Scientist: The target is ribosomal RNA large subunit methyltransferase H from Mucispirillum.

Target sequence: MALVRLAVEGRVKDKIILNFISEYQKRLSPYFKLELAELGEGGRYFEKLSKQQAASEIFIAMDAGGKKFTSEGFAEWFNTKRSLSKNITFVIGEATGLSKQARETVSEFISLSDMTFSYKLSLMVMAEQIYRAVTIITGHPYHK

Starting minibinder: MSEIEKKEEEEKLEAILKELGELIEEYEREVKEGGEGAEIAKEAMKRFKKLYEELKKEIEELKQ

Here is the predicted structure of the unmutated complex.
């Protein structure tokens, strides 16, 4: 089963936020495992990343200047990425933005909206957007 | 938790709450437009509104 990760160069310890994201982890579990990861500050995760690890994953930055999507466009793009049989890691920077090392490693930059949200809200929004994409691709009703 | 730590946590959560209010308004506009995404947006909005109320409660408890 493929892995999709929401990763932050920082900490997310807020129980309320973790509980919110866990709801989407449950809803997504029939399709793939959604994982929340804390990579730590300063870009050290990416400095230590082996070539084999890098080849097995797709790293995508969430950044205000990144590519924007309609809901249907994001769903198609996400489905295409999943078809590559690699783990997908969406990376968010803390208040000061992504580390240089992260920016040098990611293959694409995407944006959730025209508004700049804190990374904690961005994590929650990204979980919802991934679920929305899955419901569009599978034709699953998003109600009841 | 020290008083300084409680104040820092309160301010952090209030910043998130403010952004969440803005996000909910964005979802409300999407729902009002009534397109294909309206039902998806409505369900997401309900979850974010529930989170909004939970955060308000947490902030109030920090102020005690």
């Amino acid at each position: 089963m493929a892995l999709v990760r929401l990763a932050v160069e920082g900490r997310v310890k807020d129980k309320i936020i973790l509980n919110f994201i866990s709801e989407y982890q449950k809803r997504l579990s029939p399709y793939f495992k959604l994982e929340l990861a804390e990579l730590g500050e300063g870009g050290r995760y990416f400095e230590k990343l082996s070539k084999q690890q890098a080849a097995s994953e797709i790293f995508i930055a969430m950044d205000a200047g990144g590519k924007k999507f309609t809901s249907e466009g994001f769903a198609e793009w996400f489905n295409t990425k999943r078809s590559l049989s690699k783990n997908i890691t969406f990376v968010i920077g803390e208040a000061t933005g992504l580390s240089k090392q992260a920016r040098e490693t990611v293959s694409e930059f995407i944006s959730l909206s025209d508004m700049t949200f804190s990374y904690k809200l961005s994590l929650m929004v990204m979980a919802e957007q991934i679920y929305r994409a899955v419901t569009i691709i599978t034709g699953h009703p998003y109600h009841k | 938790m020290s008083e300084i730590e409680k104040k820092e946590e309160e301010e952090k959560l209030e910043a998130i709450l403010k952004e969440l209010g803005e996000l909910i308004e964005e979802y409300e506009r999407e729902v009002k437009e009534g397109g294909e995404g309206a039902e998806i947006a409505k369900e997401a909005m309900k979850r974010f509104k529930k989170l909004y109320e939970e955060l308000k409660k947490e902030i109030e408890e920090l102020k005690q």

Colleague: All the structures and binding effects we discuss are computed, and none is measured.

Scientist: What happens to the binder with E36L+A41G+L51E?

Colleague: It is predicted to be very harmful. The variant has no reliable placement on the target, so only the old contacts offer clues. In the binder's second helix, Leu51 lies against the target's Ile16, Phe20 and Met124, and a charge probably suits that greasy patch poorly. Glycine at 41 may also weaken the helix. Any relief from removing the loop's Glu36, near the target's like-charged Glu72, is not enough.

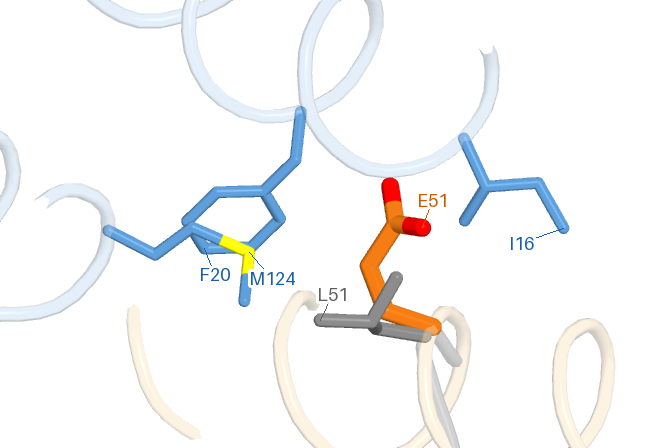
L51E near target Ile16, Phe20 and Met124, with the variant laid onto the earlier pose; in close-ups, old side chains are gray, new ones orange and target residues blue. These views use one predicted model apiece and draw its polar contacts as dashes; some don't hold up in repeat predictions, and the text doesn't count them.

Scientist: And E43M+E54Y, both in the second helix?

Colleague: A large predicted loss, so the starting design stays. Glu43 rests against the target's Tyr142, whereas methionine only grazes that ring and Tyr131. Tyr54 gains contact with the target's Ile16, but the binder's Arg47 loses its hydrogen bond to the target's Tyr24. The pair may disturb how this helix sits.

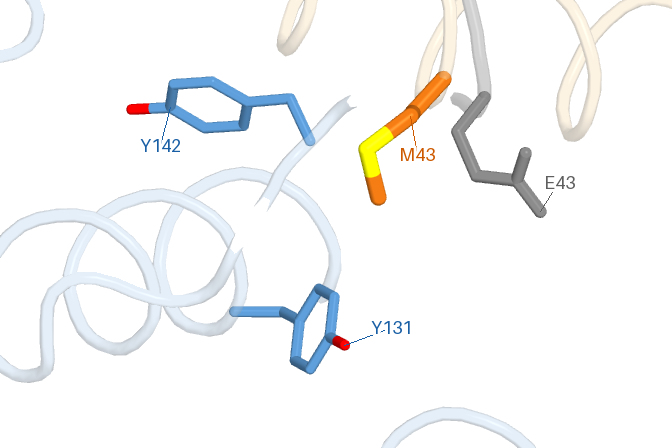
E43M beside target Tyr131 and Tyr142.

Scientist: What about F48Y+L51A?

Colleague: That is expected to help, and it becomes the running best. Phe48 contacts the target's Phe20, Met124, Val125 and Glu128. Tyrosine keeps Phe20 and Glu128, adding a hydrogen bond to the latter, which suits a spot where nonpolar surface meets an acid. Ala51 only brushes the patch that leucine covered. Meanwhile, the binder's Tyr27 gains a hydrogen bond to the target's Gln129, and its Arg47 and Glu54 settle against the target's Phe20 and Ile16, respectively. Perhaps alanine lets the helix sit better, but the two swaps can't be credited separately.

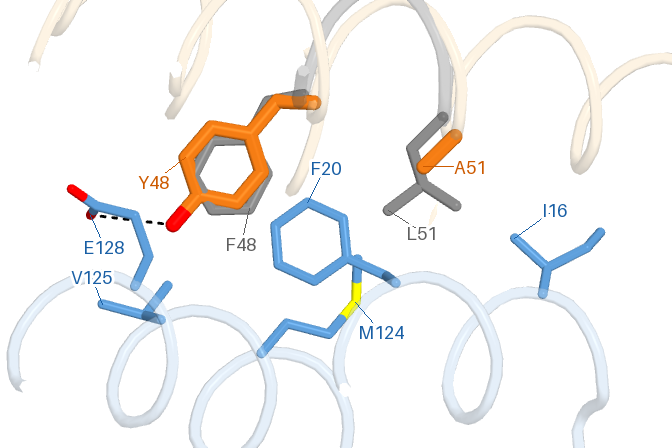
F48Y+L51A among target Ile16, Phe20, Met124, Val125 and Glu128.

Scientist: Building on that, what does I16L+G37Q+I40V do?

Colleague: It brings a predicted gain, and all three swaps join the running best. In the binder's first helix, position 16 moves from the target's Lys120 to Leu121, a natural partner for leucine, and the binder's Leu23 now reaches Leu121 too. Gln37 meets the target's Ile136, where glycine had no lasting contact. Val40 gives up the target's Thr135 but stays against Arg132. Better nonpolar contact and a steadier second helix without glycine could both contribute.

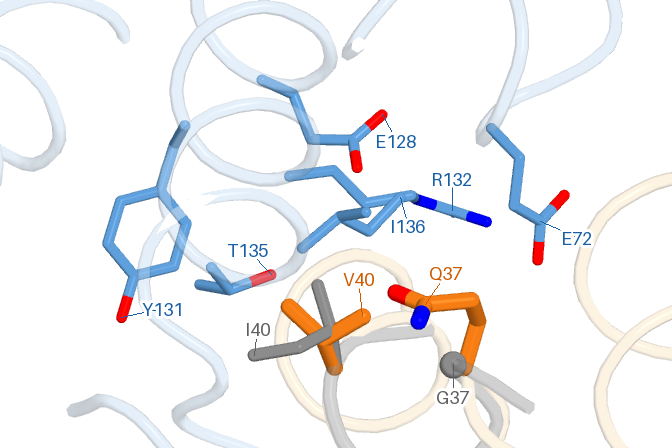
I40V+G37Q with target Glu72, Glu128, Tyr131, Arg132, Thr135 and Ile136.

Scientist: How does E9K+Y27R fare in the first helix?

Colleague: It is predicted to be harmless, with no real gain, so the running best stands. Lys9 removes a like-charge pairing with the target's Asp14 but finds no partner. Arg27 trades tyrosine's hydrogen bonds to the target's Glu128 and Gln129 for a salt bridge with Glu128, while sitting near the target's positive Arg132. Those effects may cancel.

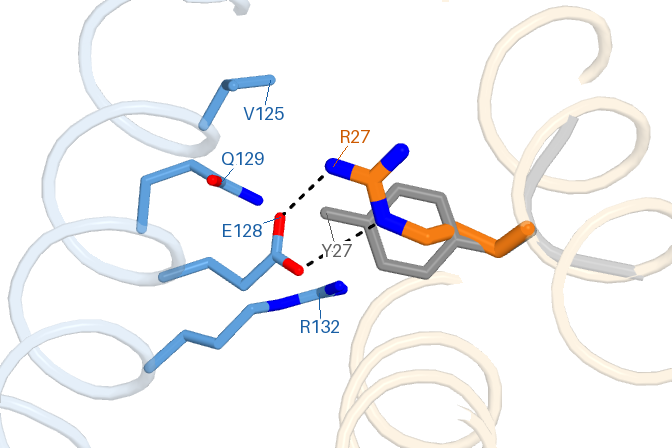
Y27R near target Val125, Glu128, Gln129 and Arg132.

Scientist: And K32E+R47K+E54M?

Colleague: The prediction is essentially unchanged, and nothing is carried forward. Position 32 has no lasting target contact either way. Lys47 still lies against the target's Phe20 and Tyr24, replacing arginine's hydrogen bond to Tyr24 with a salt bridge to the target's Glu23. Met54 contacts the target's Ile16 as glutamate does. Long side chains seem able to substitute for one another here.

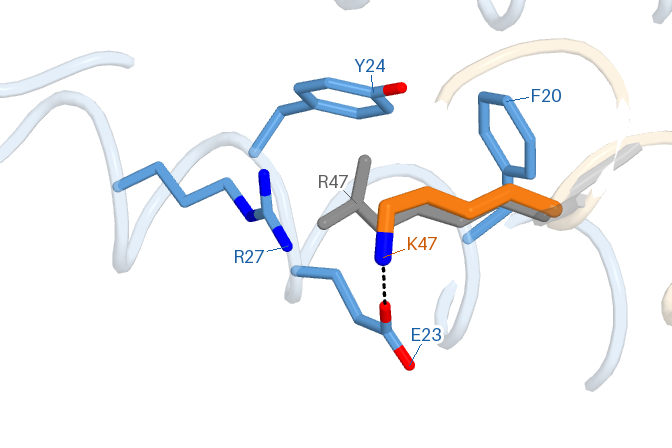
R47K beside target Phe20, Glu23, Tyr24 and Arg27.

Scientist: What comes of E19R+V40F+E54Q?

Colleague: That variant is expected to hurt badly. The binder's Glu19 lies against a target loop at Phe117 and Ser118, hydrogen bonding to the serine, including its backbone. Arginine cannot accept hydrogen bonds as a carboxylate does, and it turns to the target's Thr116 backbone and Leu121. Phe40 adds contact with the target's Ile136 and Tyr142, while Gln54 loosens from the target's Ile16. Losing the loop anchor is a plausible cause, though it isn't isolated.

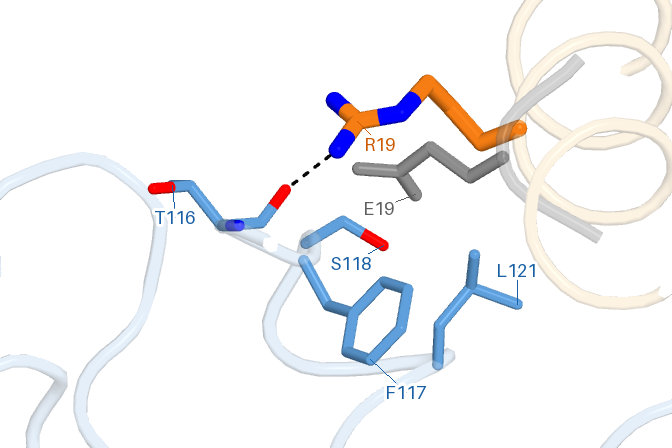
E19R with target Thr116, Phe117, Ser118 and Leu121.

Scientist: What about E39D+E43K+E58R, along the second helix?

Colleague: The predicted loss is large. Asp39 newly meets the target's Tyr142. Lys43 lies against that tyrosine and Lys144, which glutamate only skims, and Arg58 loses a faint contact with the target's Ile16. The contacts don't clearly explain so large a drop, although a lysine beside the target's lysine may be unfavorable.

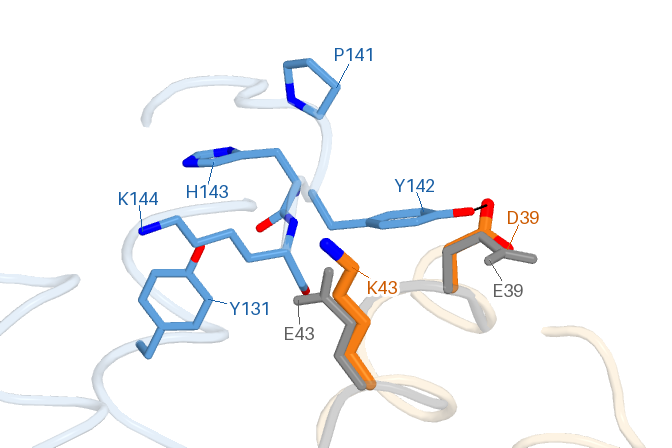
E43K+E39D near target Tyr131, Pro141, Tyr142, His143 and Lys144.

Scientist: And K12E+L55V?

Colleague: Harmless by prediction, but no better, so it is set aside. Glu12 forms a salt bridge with the target's Lys120, where Lys12 has no lasting contact in the running best. Val55 keeps leucine's contact with the target's Ile16, while the binder's Leu23 slips off the target's Val125. A new salt bridge need not bring a net gain, perhaps because water competes for the charges.

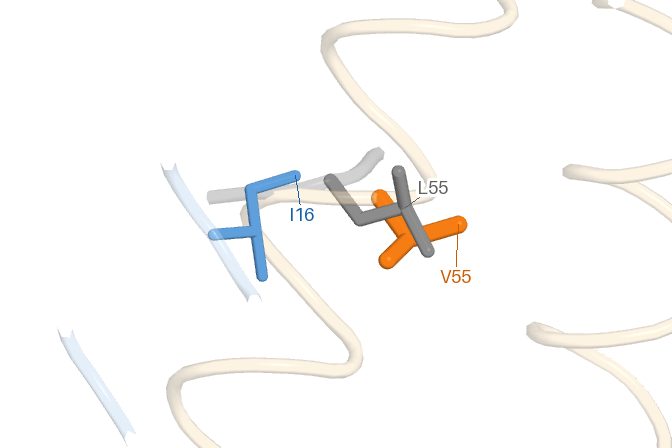
L55V beside target Ile16.

Scientist: How does L16A+A51L+E54A turn out?

Colleague: It is predicted to be very harmful. Ala16 no longer reaches the target's Leu121, and the binder's positions 54 and 55 both lose the target's Ile16. Restoring Leu51 brings contact with that isoleucine and Met124, and the binder's Glu43 gains a salt bridge to the target's Arg27, yet these don't compensate. My inference is that trimming useful side chains while enlarging 51 spoils the fit.

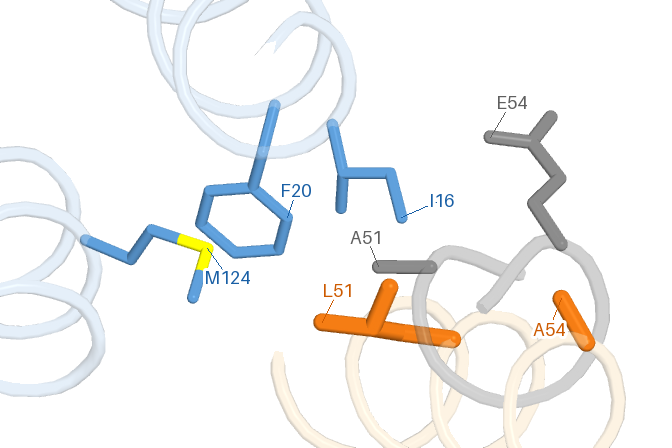
A51L+E54A facing target Ile16, Phe20 and Met124.

Scientist: What does Y48I+A51G do?

Colleague: Expect it to hurt greatly in the predictions. The binder shifts, and neither new residue keeps a lasting target contact. Tyr48's contact with the target's Phe20 and hydrogen bond to Glu128 disappear, and even the binder's Glu19 leaves the target's Phe117. Isoleucine lacks tyrosine's reach and hydroxyl, and glycine may loosen the helix.

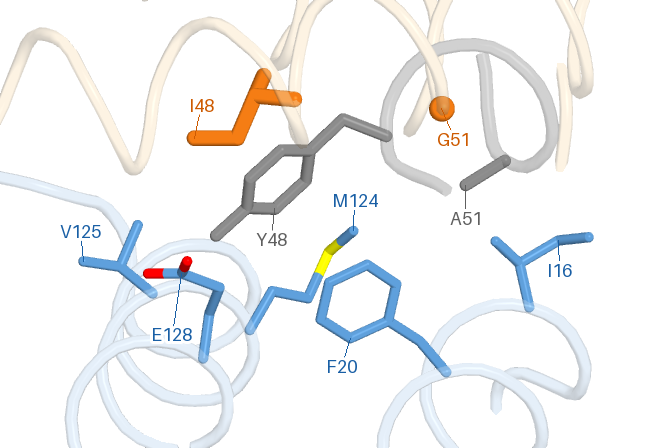
Y48I+A51G with target Ile16, Phe20, Met124, Val125 and Glu128.

Scientist: And E22D+E39K?

Colleague: That is predicted to be neutral, and the running best stays. Shortening Glu22 removes only a glancing contact with the target's Met115. Neither glutamate nor lysine at 39 holds onto the target, which probably explains why reversing that charge is tolerated.

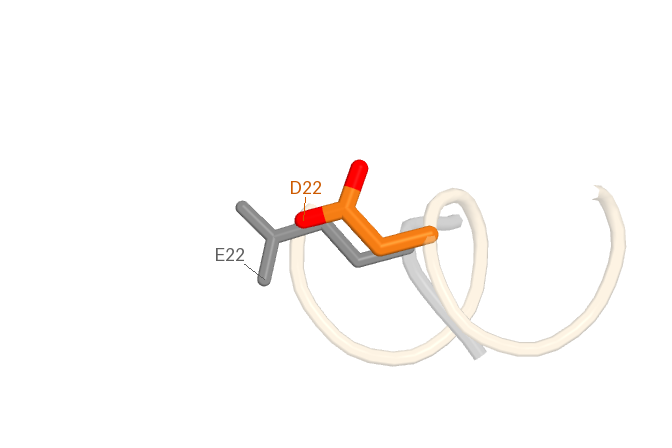
E22D, with no target residue close enough to be drawn.

Scientist: What about R47Q+Y48W+L55M?

Colleague: A large predicted loss, with no dependable bound arrangement to inspect. In the running best, Arg47 and Tyr48 both lie against the target's Phe20 and hydrogen bond to its Tyr24 and Glu128, respectively, while Leu55 meets its Ile16. Glutamine is shorter than arginine and uncharged, and tryptophan may be too bulky for tyrosine's place, but that is conjecture.

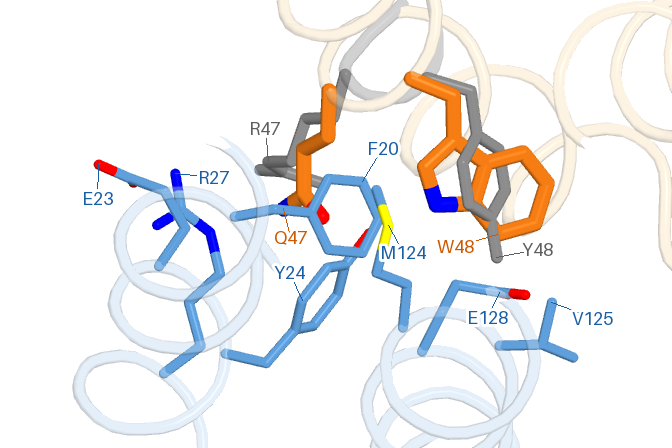
Y48W+R47Q near target Phe20, Glu23, Tyr24, Arg27, Met124, Val125 and Glu128, with the variant laid onto the earlier pose.

Scientist: How does V40L+A51P compare?

Colleague: It is expected to hurt severely. Leu40 adds the target's Thr135 to valine's Arg132 contact, and Pro51 presses more closely than alanine on the target's Phe20 and Met124. However, the binder's Arg47 loses Phe20 and its hydrogen bond to the target's Tyr24. Proline cannot donate a backbone hydrogen bond, so it may distort the helix carrying that arginine.

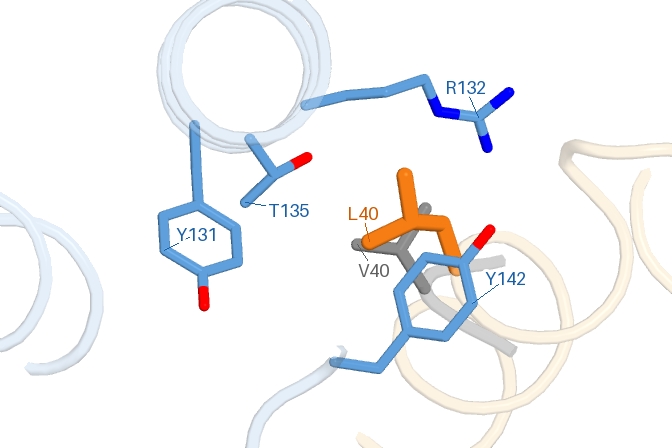
V40L near target Tyr131, Arg132, Thr135 and Tyr142.

Scientist: And E19H+Y48R?

Colleague: This is predicted to be very harmful, and the binder docks differently. His19 ends up against the target's Phe20, Glu23 and Tyr24, and Arg48 against its Lys15 and Ile16. The original hydrogen bonds to the target's Ser118 and Glu128 are gone, suggesting that the old residues help set the binder's orientation.

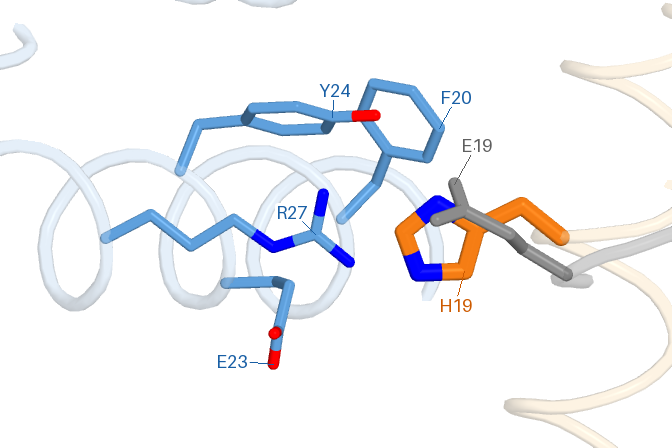
E19H near target Phe20, Glu23, Tyr24 and Arg27, with the old binder laid onto the new pose.

Scientist: What happens with A51E+E54Q?

Colleague: The predicted loss is large. Glu51 puts a charge against the target's nonpolar Ile16 and Phe20, which alanine only brushes, and Gln54 lets go of that isoleucine. The binder's Tyr48 also loses its hydrogen bond to the target's Glu128. Both variants with Glu51 fare poorly, but so do both with Gln54, so the blame can't be assigned.

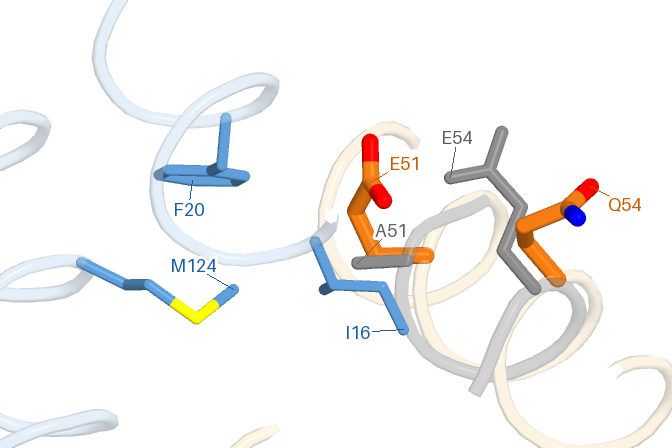
A51E+E54Q beside target Ile16, Phe20 and Met124.

Scientist: Which design comes out best overall?

Colleague: The one carrying I16L+G37Q+I40V+F48Y+L51A. It shows a large predicted gain over the start, with a confidently modelled interface.

Final sequence: MSEIEKKEEEEKLEALLKELGELIEEYEREVKEGGEQAEVAKEAMKRYKKAYEELKKEIEELKQ

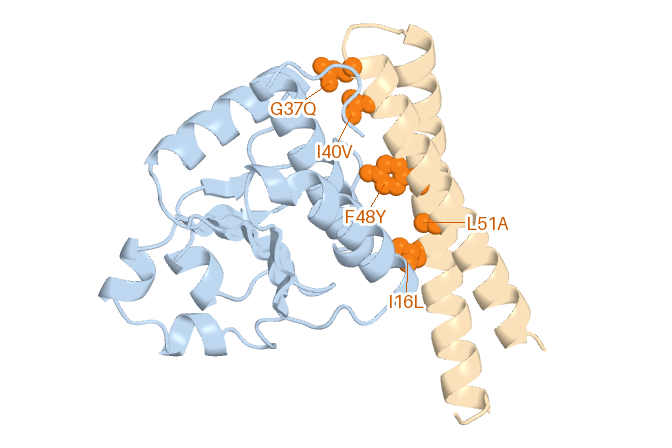
The whole final complex, with the target pale blue, the binder pale orange and side chains that differ from the start as orange spheres.

Scientist: So what does this target want from a binder?

Colleague: Most positions change only in combination, so the lessons are inferences. On the binder's first helix, the predictions favor leucines at 16 and 23 against the target's Leu121, and glutamate at 19 to accept hydrogen bonds from Ser118. Tyr27 engages the target's Glu128 and Gln129, though arginine appears tolerable, and Glu30 pairs with the target's Arg132.

On the second helix, they favor tyrosine at 48, spanning the target's Phe20 and Glu128, with a small alanine at 51 and a long, positive side chain at 47. Gln37 and a compact Val40 cover the target's Ile136 and Arg132. Positions 54 and 55 do best when they keep contact with the target's Ile16.

The predictions disfavor variants that replace Glu19, Glu43 or Tyr48, shrink Leu16, enlarge Val40, or put a charge, proline, glycine or the original leucine at 51. Extra contacts and salt bridges bring no predicted benefit when the central fit is lost.